# Designing a nanobody against 8-oxo-dGTP diphosphatase

The target is 8-oxo-dGTP diphosphatase from Alteromonadales.

Target sequence: MQQQTISIAIVRNHHEQFLISRRQAGQHLAGKWEFPGGKVENGETTENAMIRELKEEVGLTAIDYQLFDALDFQYDELHLSLHFYLVTTFAYDAVAQEGQVIKWVSGAELTEYDFPKANMSVIRRLL

Starting nanobody, numbered sequentially along the chain: EVQLVESGGGVVQPGGSLRLSCVASRITVADSYMAWYRQTPGNQRDWLATIYILDDLSYADSVKGRFTVSRDNAKNTVYLQMNSLRPEDTALYYCRDEWDNYWGQGTLVTVSS

Computed backbone of the complex, before any changes:
Amino acid sequence: MQQQTISIAIVRNHHEQFLISRRQAGQHLAGKWEFPGGKVENGETTENAMIRELKEEVGLTAIDYQLFDALDFQYDELHLSLHFYLVTTFAYDAVAQEGQVIKWVSGAELTEYDFPKANMSVIRRLL
Amino acid sequence: EVQLVESGGGVVQPGGSLRLSCVASRITVADSYMAWYRQTPGNQRDWLATIYILDDLSYADSVKGRFTVSRDNAKNTVYLQMNSLRPEDTALYYCRDEWDNYWGQGTLVTVSS
């Protein structure tokens, strides 16, 4: 059985807005939105993976954060663990560093964006 | 070394169909976002479709209803089924691992009357 853990940063600023991104460039593409995040590497904690991915993707350094939710899925021969951290204090300004589209959106706006199904359960708990 | 190898391209008449394959090595397609892009000379690569973890799907408007992305996790392979092909679908088609940003080298599709 294969196992993969993914760490995800839900960044909330002092205006109660959340940072979201979409990997496909362009203004009117139908691609799904997501929070910054990525695969946990060998020997890496889920916490450190979240911190690393947030810096790599959008240039933010997480300062205050906590594990908000953890979801587990059995998918074919793969066990997936998704760890969502809520980041409430961070350094620097968000800048797309991988060619993705990024936006700050209010909690009310989150429900208007198309996310993968797993993210929707976490979004409902945020709001 | 991560490799994504596309195949299945070729010459087809308008209205025809092709199925492209992308075989991955050193990554697992099931735990990544796998996508198809295409490129014509002198232009940027255009996103076509993505299959997300747990099989969520998205398609560009230009191909929705004609193209279908899928994967076979046991074969570590992603597919693009292309139906109702048009001359404007002529391009080099790329497979991409959107999580780790790996690209294949492409397979050429030519739709000509």
């Amino acid at each position: 059985m294969q196992q993969q853990t993914i760490s995800i940063a839900i960044v909330r600023n002092h205006h109660e807005q959340f940072l979201i991104s979409r990997r496909q460039a362009g203004q009117h593409l139908a691609g799904k939105w997501e929070f910054p995040g990525g695969k946990v590497e060998n020997g890496e904690t889920t916490e450190n993976a979240m911190i690393r991915e947030l810096k790599e993707e959008v240039g933010l350094t997480a300062i205050d954060y906590q594990l908000f939710d953890a979801l587990d899925f059995q998918y074919d021969e793969l066990h997936l663990s998704l760890h969502f951290y809520l980041v409430t204090t961070f350094a620097y300004d968000a800048v797309a560093q991988e060619g993705q589209v990024i936006k700050w959106v209010s909690g009310a706006e989150l429900t208007e964006y198309d996310f993968p199904k797993a993210n929707m359960s976490v979004i409902r708990r945020l709001l | 070394e991560v490799q994504l190898v596309e195949s299945g391209g070729g010459v087809v008449q308008p209205g025809g169909s092709l199925r492209l394959s992308c075989v991955a090595s050193r990554i697992t397609v099931a735990d990544s976002y796998m996508a198809w892009y295409r490129q014509t000379p002198g232009n940027q690569r255009d996103w076509l479709a993505t299959i997300y973890i747990l099989d969520d799907l998205s398609y560009a408007d230009s191909v929705k209803g004609r193209f279908t992305v899928s994967r076979d996790n046991a074969k570590n392979t992603v597919y693009l089924q292309m139906n109702s092909l048009r001359p404007e679908d002529t391009a080099l088609y790329y497979c991409r691992d959107e999580w780790d940003n790996y690209w294949g080298q492409g397979t050429l599709v030519t739709v000509s009357s």

Every structure and every effect on binding described here is a computed estimate, and none has been measured.

## CDR1, CDR2 and the target's strands

Q: In the binder's CDR1, Asp31 rests against target Gln4 and forms a salt bridge with Lys39. What does D31L do?

A: The mutant is predicted to bind more tightly and becomes the working design. Leu31 gives up the salt bridge but contacts target Gln2, Gln4, Leu78 and Leu80, and its backbone hydrogen-bonds to Gln4. This broader contact probably outweighs the lost charge pair and the hydrogen bonds lost at binder Tyr33 and Asp55.

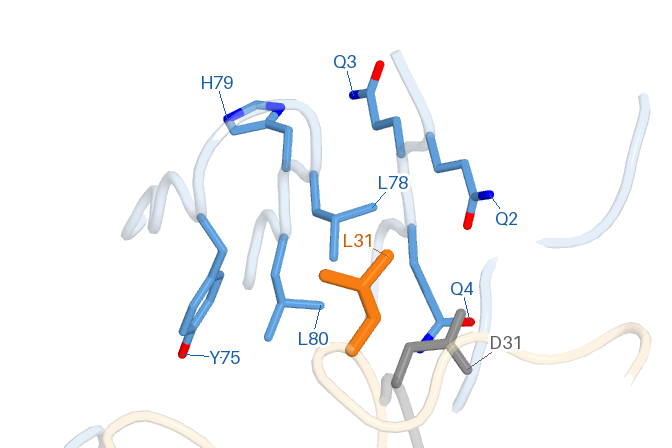
D31L is shown near target Gln2, Gln4, Leu78 and Leu80, with the old side chain gray, the new one orange and target residues blue. In every panel, a dashed line is a polar contact in that particular model; only those that persist from model to model count as bonds in the text.

Q: Binder Leu54, in CDR2, touches target Phe73 and Ala118, and its backbone hydrogen-bonds to Tyr75. How does L54F fare?

A: It is a poorer predicted binder, so the working design keeps leucine. Phe54 retains only the Phe73 contact, and neighboring binder Ile53 loses its own contact with that ring. The space may suit a compact aliphatic side chain better than a rigid aromatic one.

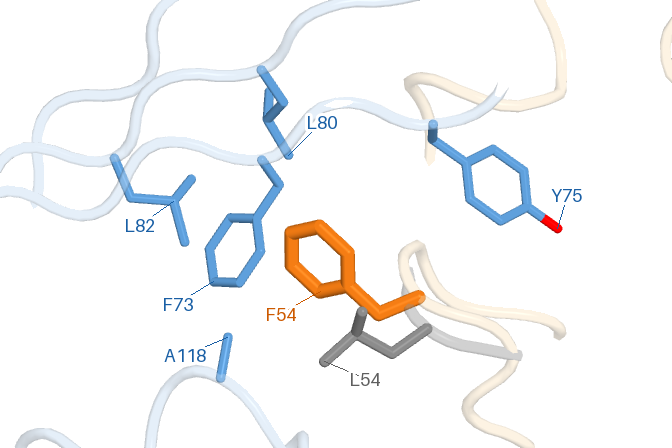
L54F is shown with target Phe73, Tyr75 and Ala118.

Q: Next door, binder Ile53 lies against target Phe73, Leu80 and Ala118. What happens with I53F?

A: The calculation favors it, and Phe53 joins the working design. The ring keeps Leu80 and trades the other partners for Ile6 and Leu82. It probably reaches farther into this hydrophobic patch than isoleucine can, covering more nonpolar surface.

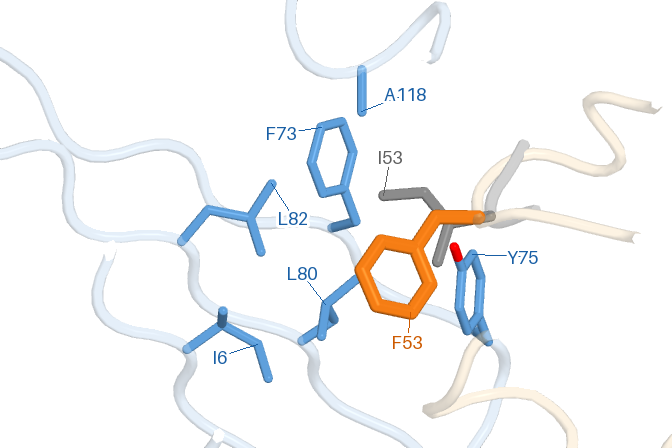
I53F is shown among target Ile6, Phe73, Leu80, Leu82 and Ala118.

Q: Binder Tyr33 in CDR1 only grazes target Glu34 and Pro116. Tyr52 in CDR2 rests against Lys32 and Pro116 and hydrogen-bonds to the Lys32 backbone. What if Y33L and Y52W come together?

A: The predicted effect is strongly negative, and both tyrosines stay. Leu33 just brushes target Arg23, while Trp52 keeps Pro116 but leaves Lys32 for Leu80 and Leu82. Losing the backbone hydrogen bond is a plausible cost, though this mutant cannot separate the two substitutions.

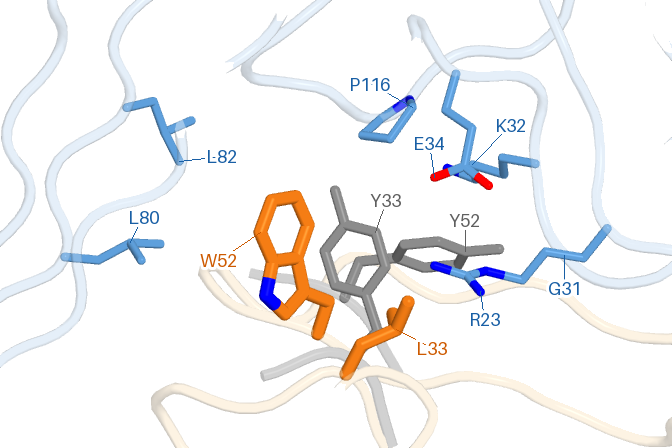
Y33L and Y52W are shown with target Arg23, Lys32, Glu34, Leu80, Leu82 and Pro116.

## Around target Ile6, Tyr75 and Lys117

Q: Binder Thr28 in CDR1 hydrogen-bonds to target Gln2 and touches Leu78, while Trp99 in CDR3 covers Ile6, Gly38 and Lys39. How do T28I and W99M fare together?

A: This mutant is a better predicted binder, and both substitutions are carried forward. Ile28 lies against Gln2 and Leu78 without the hydrogen bond, and Met99 keeps the tryptophan's partners. Binder Leu31 also gains target Gln3, and binder Ser32 gains a hydrogen bond to target Lys39. Isoleucine may suit Leu78 better, or flexible methionine may let the loops settle, but neither can be credited alone.

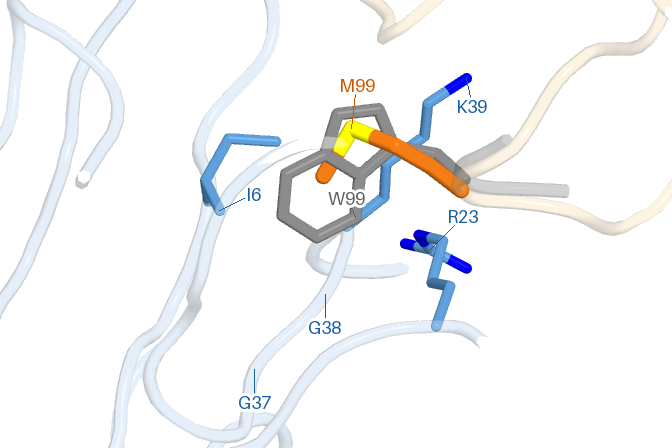
W99M is shown beside target Ile6, Gly38 and Lys39.

Q: Binder Phe53 still contacts target Ile6, Leu80 and Leu82. What does the reversal F53I do in this new setting?

A: The mutant is predicted to bind much more weakly, so phenylalanine stays. Ile53 touches Leu80 and Ala118 but misses Ile6 and Leu82, and several CDR1 contacts rearrange. Both directions of the swap now suggest that the ring's reach into this patch matters.

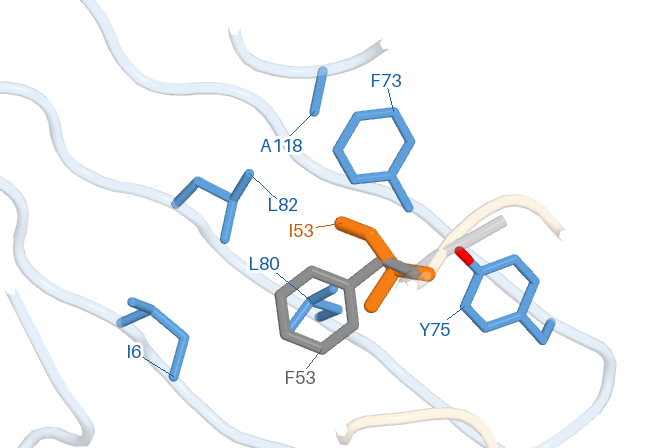
F53I is shown with target Ile6, Leu80, Leu82 and Ala118.

Q: Binder Ala30 in CDR1 meets the target through a backbone hydrogen bond to Tyr75. What comes of A30F?

A: Predicted binding is about the same, and the working design keeps alanine. Phe30 leans against target Tyr75 and Leu78, but the hydrogen bond disappears. The gain and the loss may roughly cancel.

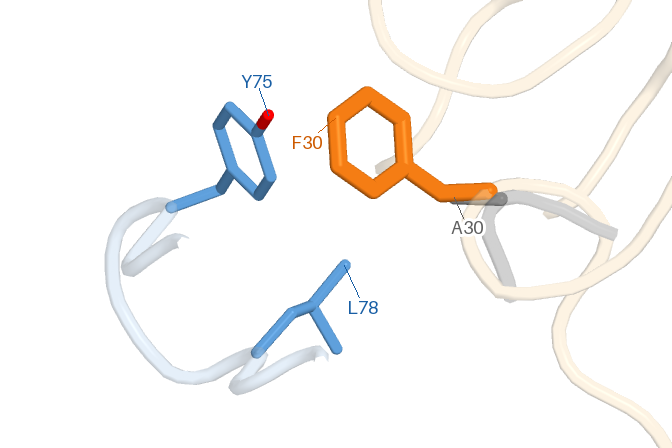
A30F is shown next to target Tyr75 and Leu78.

Q: Binder Asp56 in CDR2 forms a salt bridge with target Lys32, touches Lys117 and hydrogen-bonds to the Lys117 backbone. How does D56Y compare?

A: The calculation strongly disfavors it, and aspartate is retained. Tyr56 spreads over target Pro116, Lys117 and Ala118 but makes neither polar interaction. Between these lysines, added surface contact seems a poor replacement for a well-placed carboxylate.

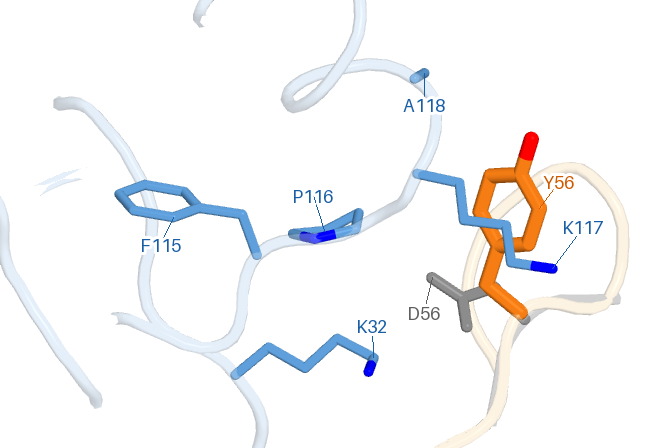
D56Y is shown with target Lys32, Pro116, Lys117 and Ala118.

## Target Lys39 and the far side of CDR2

Q: Binder Asp100 in CDR3 sits against target Lys39 and forms a salt bridge with it. What is the effect of D100R?

A: The predicted effect is negative, so Asp100 remains. Arg100 finds a hydrogen bond to target Gln4, but its positive charge stays close to Lys39. Exchanging attraction for repulsion is the likely cost, and binder Ser32 also loses its hydrogen bond to that lysine.

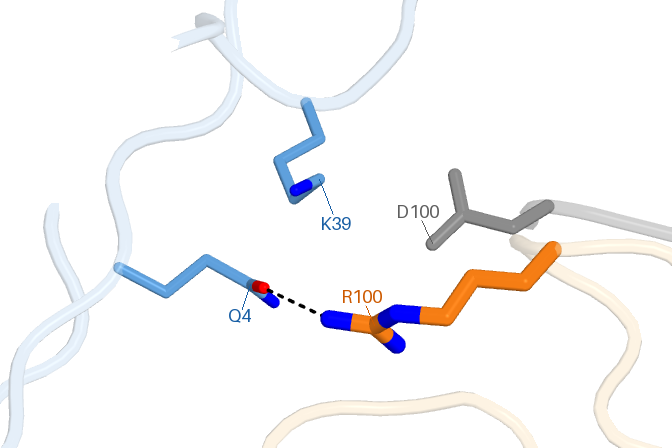
D100R is shown with target Gln4 and Lys39.

Q: Binder Leu31 now touches target Gln3, Gln4, Leu78 and Leu80. What happens with L31R?

A: The calculation has no clear preference, and leucine stays. Arg31 leaves the target leucines and hydrogen-bonds to Gln2, Gln4 and the Gln3 backbone, while its own backbone bonds to Lys39. The position apparently allows either nonpolar contact or a network of hydrogen bonds, so the earlier gain over aspartate need not reflect hydrophobicity alone.

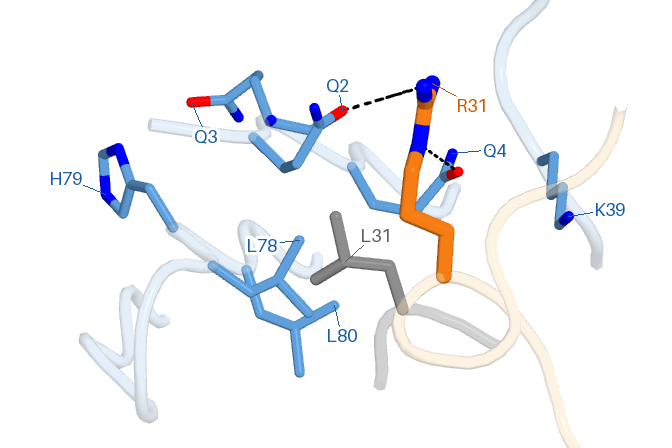
L31R is shown near target Gln2, Gln3, Gln4, Lys39, Leu78 and Leu80.

Q: Binder Ser32 in CDR1 hydrogen-bonds to target Lys39. How does S32D fare?

A: It is predicted to bind more weakly and is set aside. Asp32 does form a salt bridge with Lys39, but binder Ile28 loses target Gln2 and Leu78, and binder Ala30 loses its bond to Tyr75. The lysine already pairs with binder Asp100, so another acid may add too little to pay for disturbing CDR1.

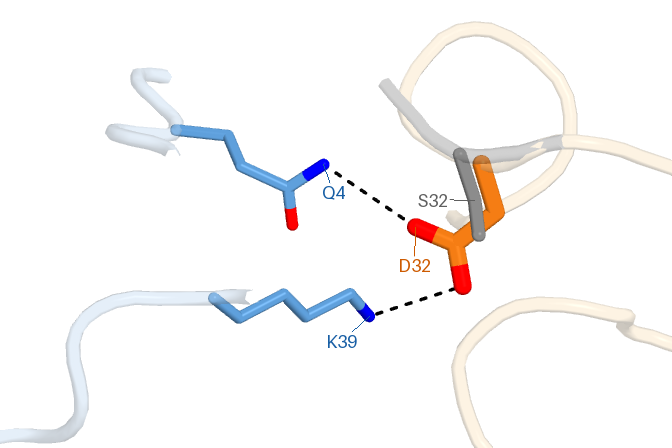
S32D is shown with target Gln4 and Lys39.

Q: In CDR2, binder Leu54 contacts target Phe73, Tyr75 and Ala118, while Leu57 merely brushes Lys32. What do L54I and L57Y do together?

A: The predicted effect is neutral, and neither is adopted. Ile54 keeps Phe73 and Ala118 and meets Tyr75 through a backbone hydrogen bond, while Tyr57 hardly reaches Lys32. Position 54 seems to tolerate a similarly sized aliphatic residue, although opposing effects within the pair cannot be excluded.

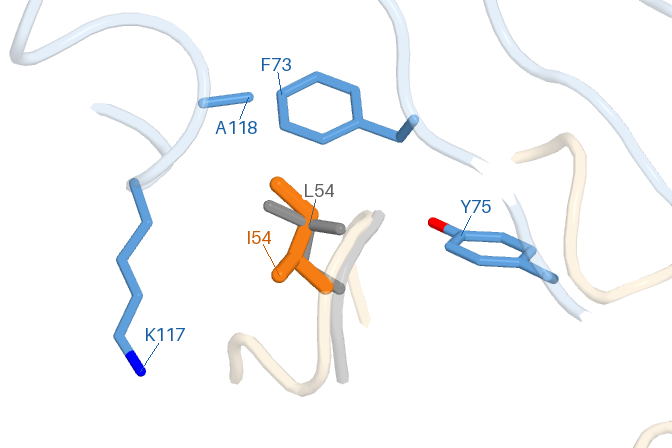
L54I is shown with target Phe73, Tyr75 and Ala118.

Q: Binder Ser32 still has its hydrogen bond to target Lys39. What about S32Y?

A: Predicted binding hardly changes, so serine is kept. Tyr32 lies against Lys39 without the hydrogen bond, and binder Met99 loses target Ile6 and Gly38. The ring may supply about as much contact as it displaces, which suggests that the serine's bond is replaceable.

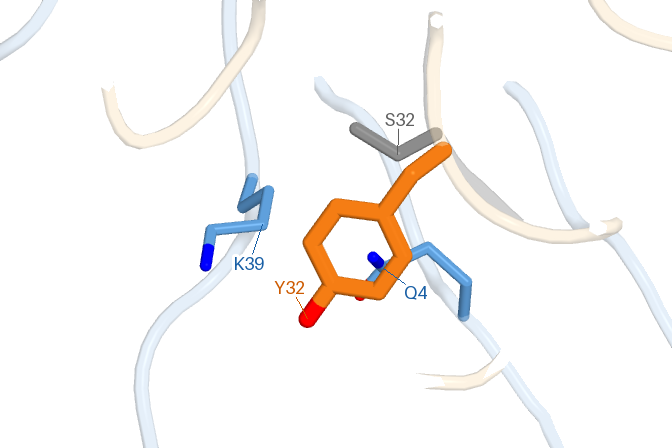
S32Y is shown beside target Gln4 and Lys39.

## Around target Lys32 and Arg23

Q: Binder Asp56 links the side chain of target Lys32 with the backbone of Lys117. What follows from D56G?

A: This mutant is a far poorer predicted binder, and Asp56 stays. Gly56 scarcely meets Lys32, and new contacts from binder Leu57 and Ser58 do not make up the difference. Bulky tyrosine and tiny glycine both lose the same polar interactions, which points to the carboxylate as the important feature.

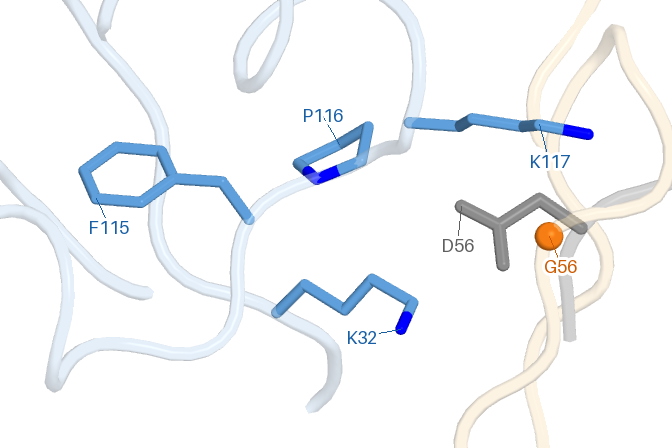
D56G is shown with target Lys32, Pro116 and Lys117.

Q: Binder Tyr33 makes only glancing contact with target Arg23, Glu34 and Pro116. How does Y33H fare?

A: The calculation disfavors it, so tyrosine remains. His33 has no consistent contact with the target, and binder Arg96 now lies near the like-charged target Arg23. The tyrosine's faint contacts do not explain the result well, and it may instead help position its neighbors.

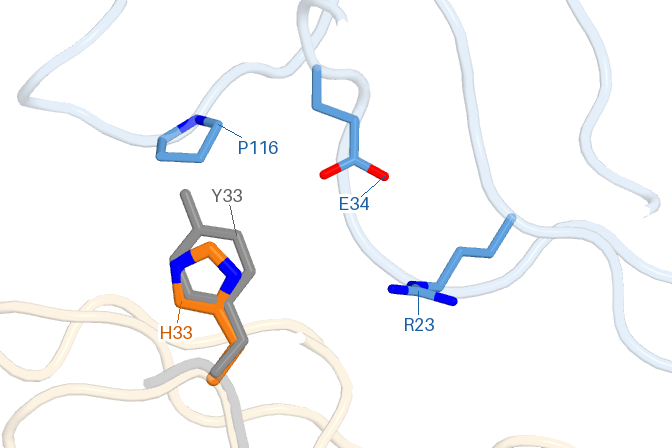
Y33H is shown near target Arg23, Glu34 and Pro116.

Q: Binder Tyr52 touches target Lys32 and Pro116 and hydrogen-bonds to the Lys32 backbone. What does Y52H do?

A: The mutant is predicted to bind far more weakly and is not kept. His52 contacts target Gly31 and Lys32 but loses both Pro116 and the hydrogen bond. The shorter ring probably cannot span the site as tyrosine does.

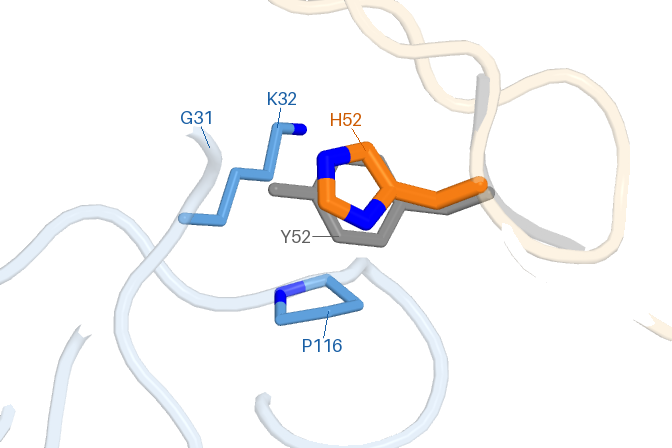
Y52H is shown with target Gly31, Lys32 and Pro116.

Q: Binder Glu98 in CDR3 rests against target Arg23 and hydrogen-bonds to it through its own backbone. What is the result of E98K?

A: The predicted effect is large and negative, and glutamate stays. Lys98 forms a salt bridge with target Glu34 but abandons Arg23, and binder Met99 loses target Gly38. A positive side chain probably sits poorly beside the arginine and shifts CDR3, at a cost that the new charge pair does not repay.

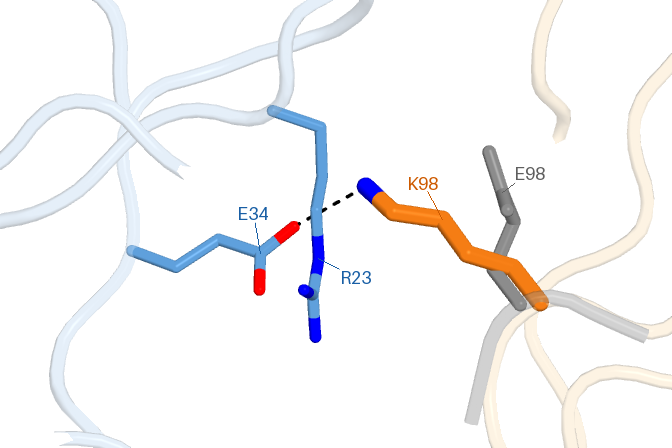
E98K is shown with target Arg23 and Glu34.

Q: Binder Tyr52 spans target Lys32 and Pro116, with its hydrogen bond to the lysine's backbone. How does Y52D compare?

A: It is strongly disfavored by the calculation, leaving the working design unchanged. Asp52 only skims Pro116 and forms no salt bridge with Lys32. Every replacement tried here loses the backbone hydrogen bond, suggesting that tyrosine's combination of ring, length and hydroxyl is what fits.

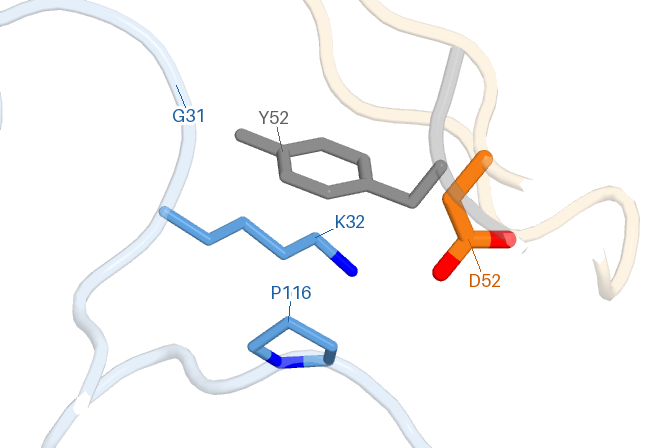
Y52D is shown near target Gly31, Lys32 and Pro116.

## The whole interface

The best design carries T28I, D31L, I53F and W99M. It is predicted to bind much more tightly than the starting nanobody, and its interface is modelled with confidence.

Final sequence: EVQLVESGGGVVQPGGSLRLSCVASRIIVALSYMAWYRQTPGNQRDWLATIYFLDDLSYADSVKGRFTVSRDNAKNTVYLQMNSLRPEDTALYYCRDEMDNYWGQGTLVTVSS

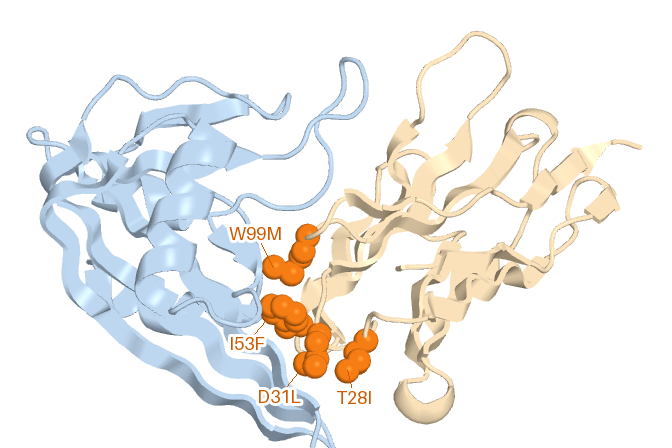
The final complex is shown with the target pale blue, the binder pale orange and the side chains that differ from the start as orange spheres.

The predictions favor a CDR2 that combines nonpolar contact with precise polar bonds. Binder Phe53 reaches target Ile6, Leu80 and Leu82, and a medium-sized aliphatic residue at binder position 54 fits against Phe73 and Ala118. Binder Tyr52 holds the target's Lys32 backbone and Pro116, while binder Asp56 links Lys32 with the Lys117 backbone.

In CDR3, they favor acids at binder positions 98 and 100, facing target Arg23 and Lys39. Met99 over target Ile6 and Gly38 is supported only together with Ile28 in CDR1. That loop is more permissive: leucine or arginine serves at binder position 31, near the target's N-terminal glutamines, and positions 30 and 32 accept aromatic rings without a predicted gain.

The predictions argue against replacing binder Tyr52 or Asp56, shrinking Phe53 to isoleucine, putting phenylalanine at 54, or placing positive charge at 98 or 100. They also favor keeping Tyr33 despite its faint contacts. A new salt bridge is not enough on its own, since both S32D and E98K form one while losing neighboring contacts, and both are poorer predicted binders.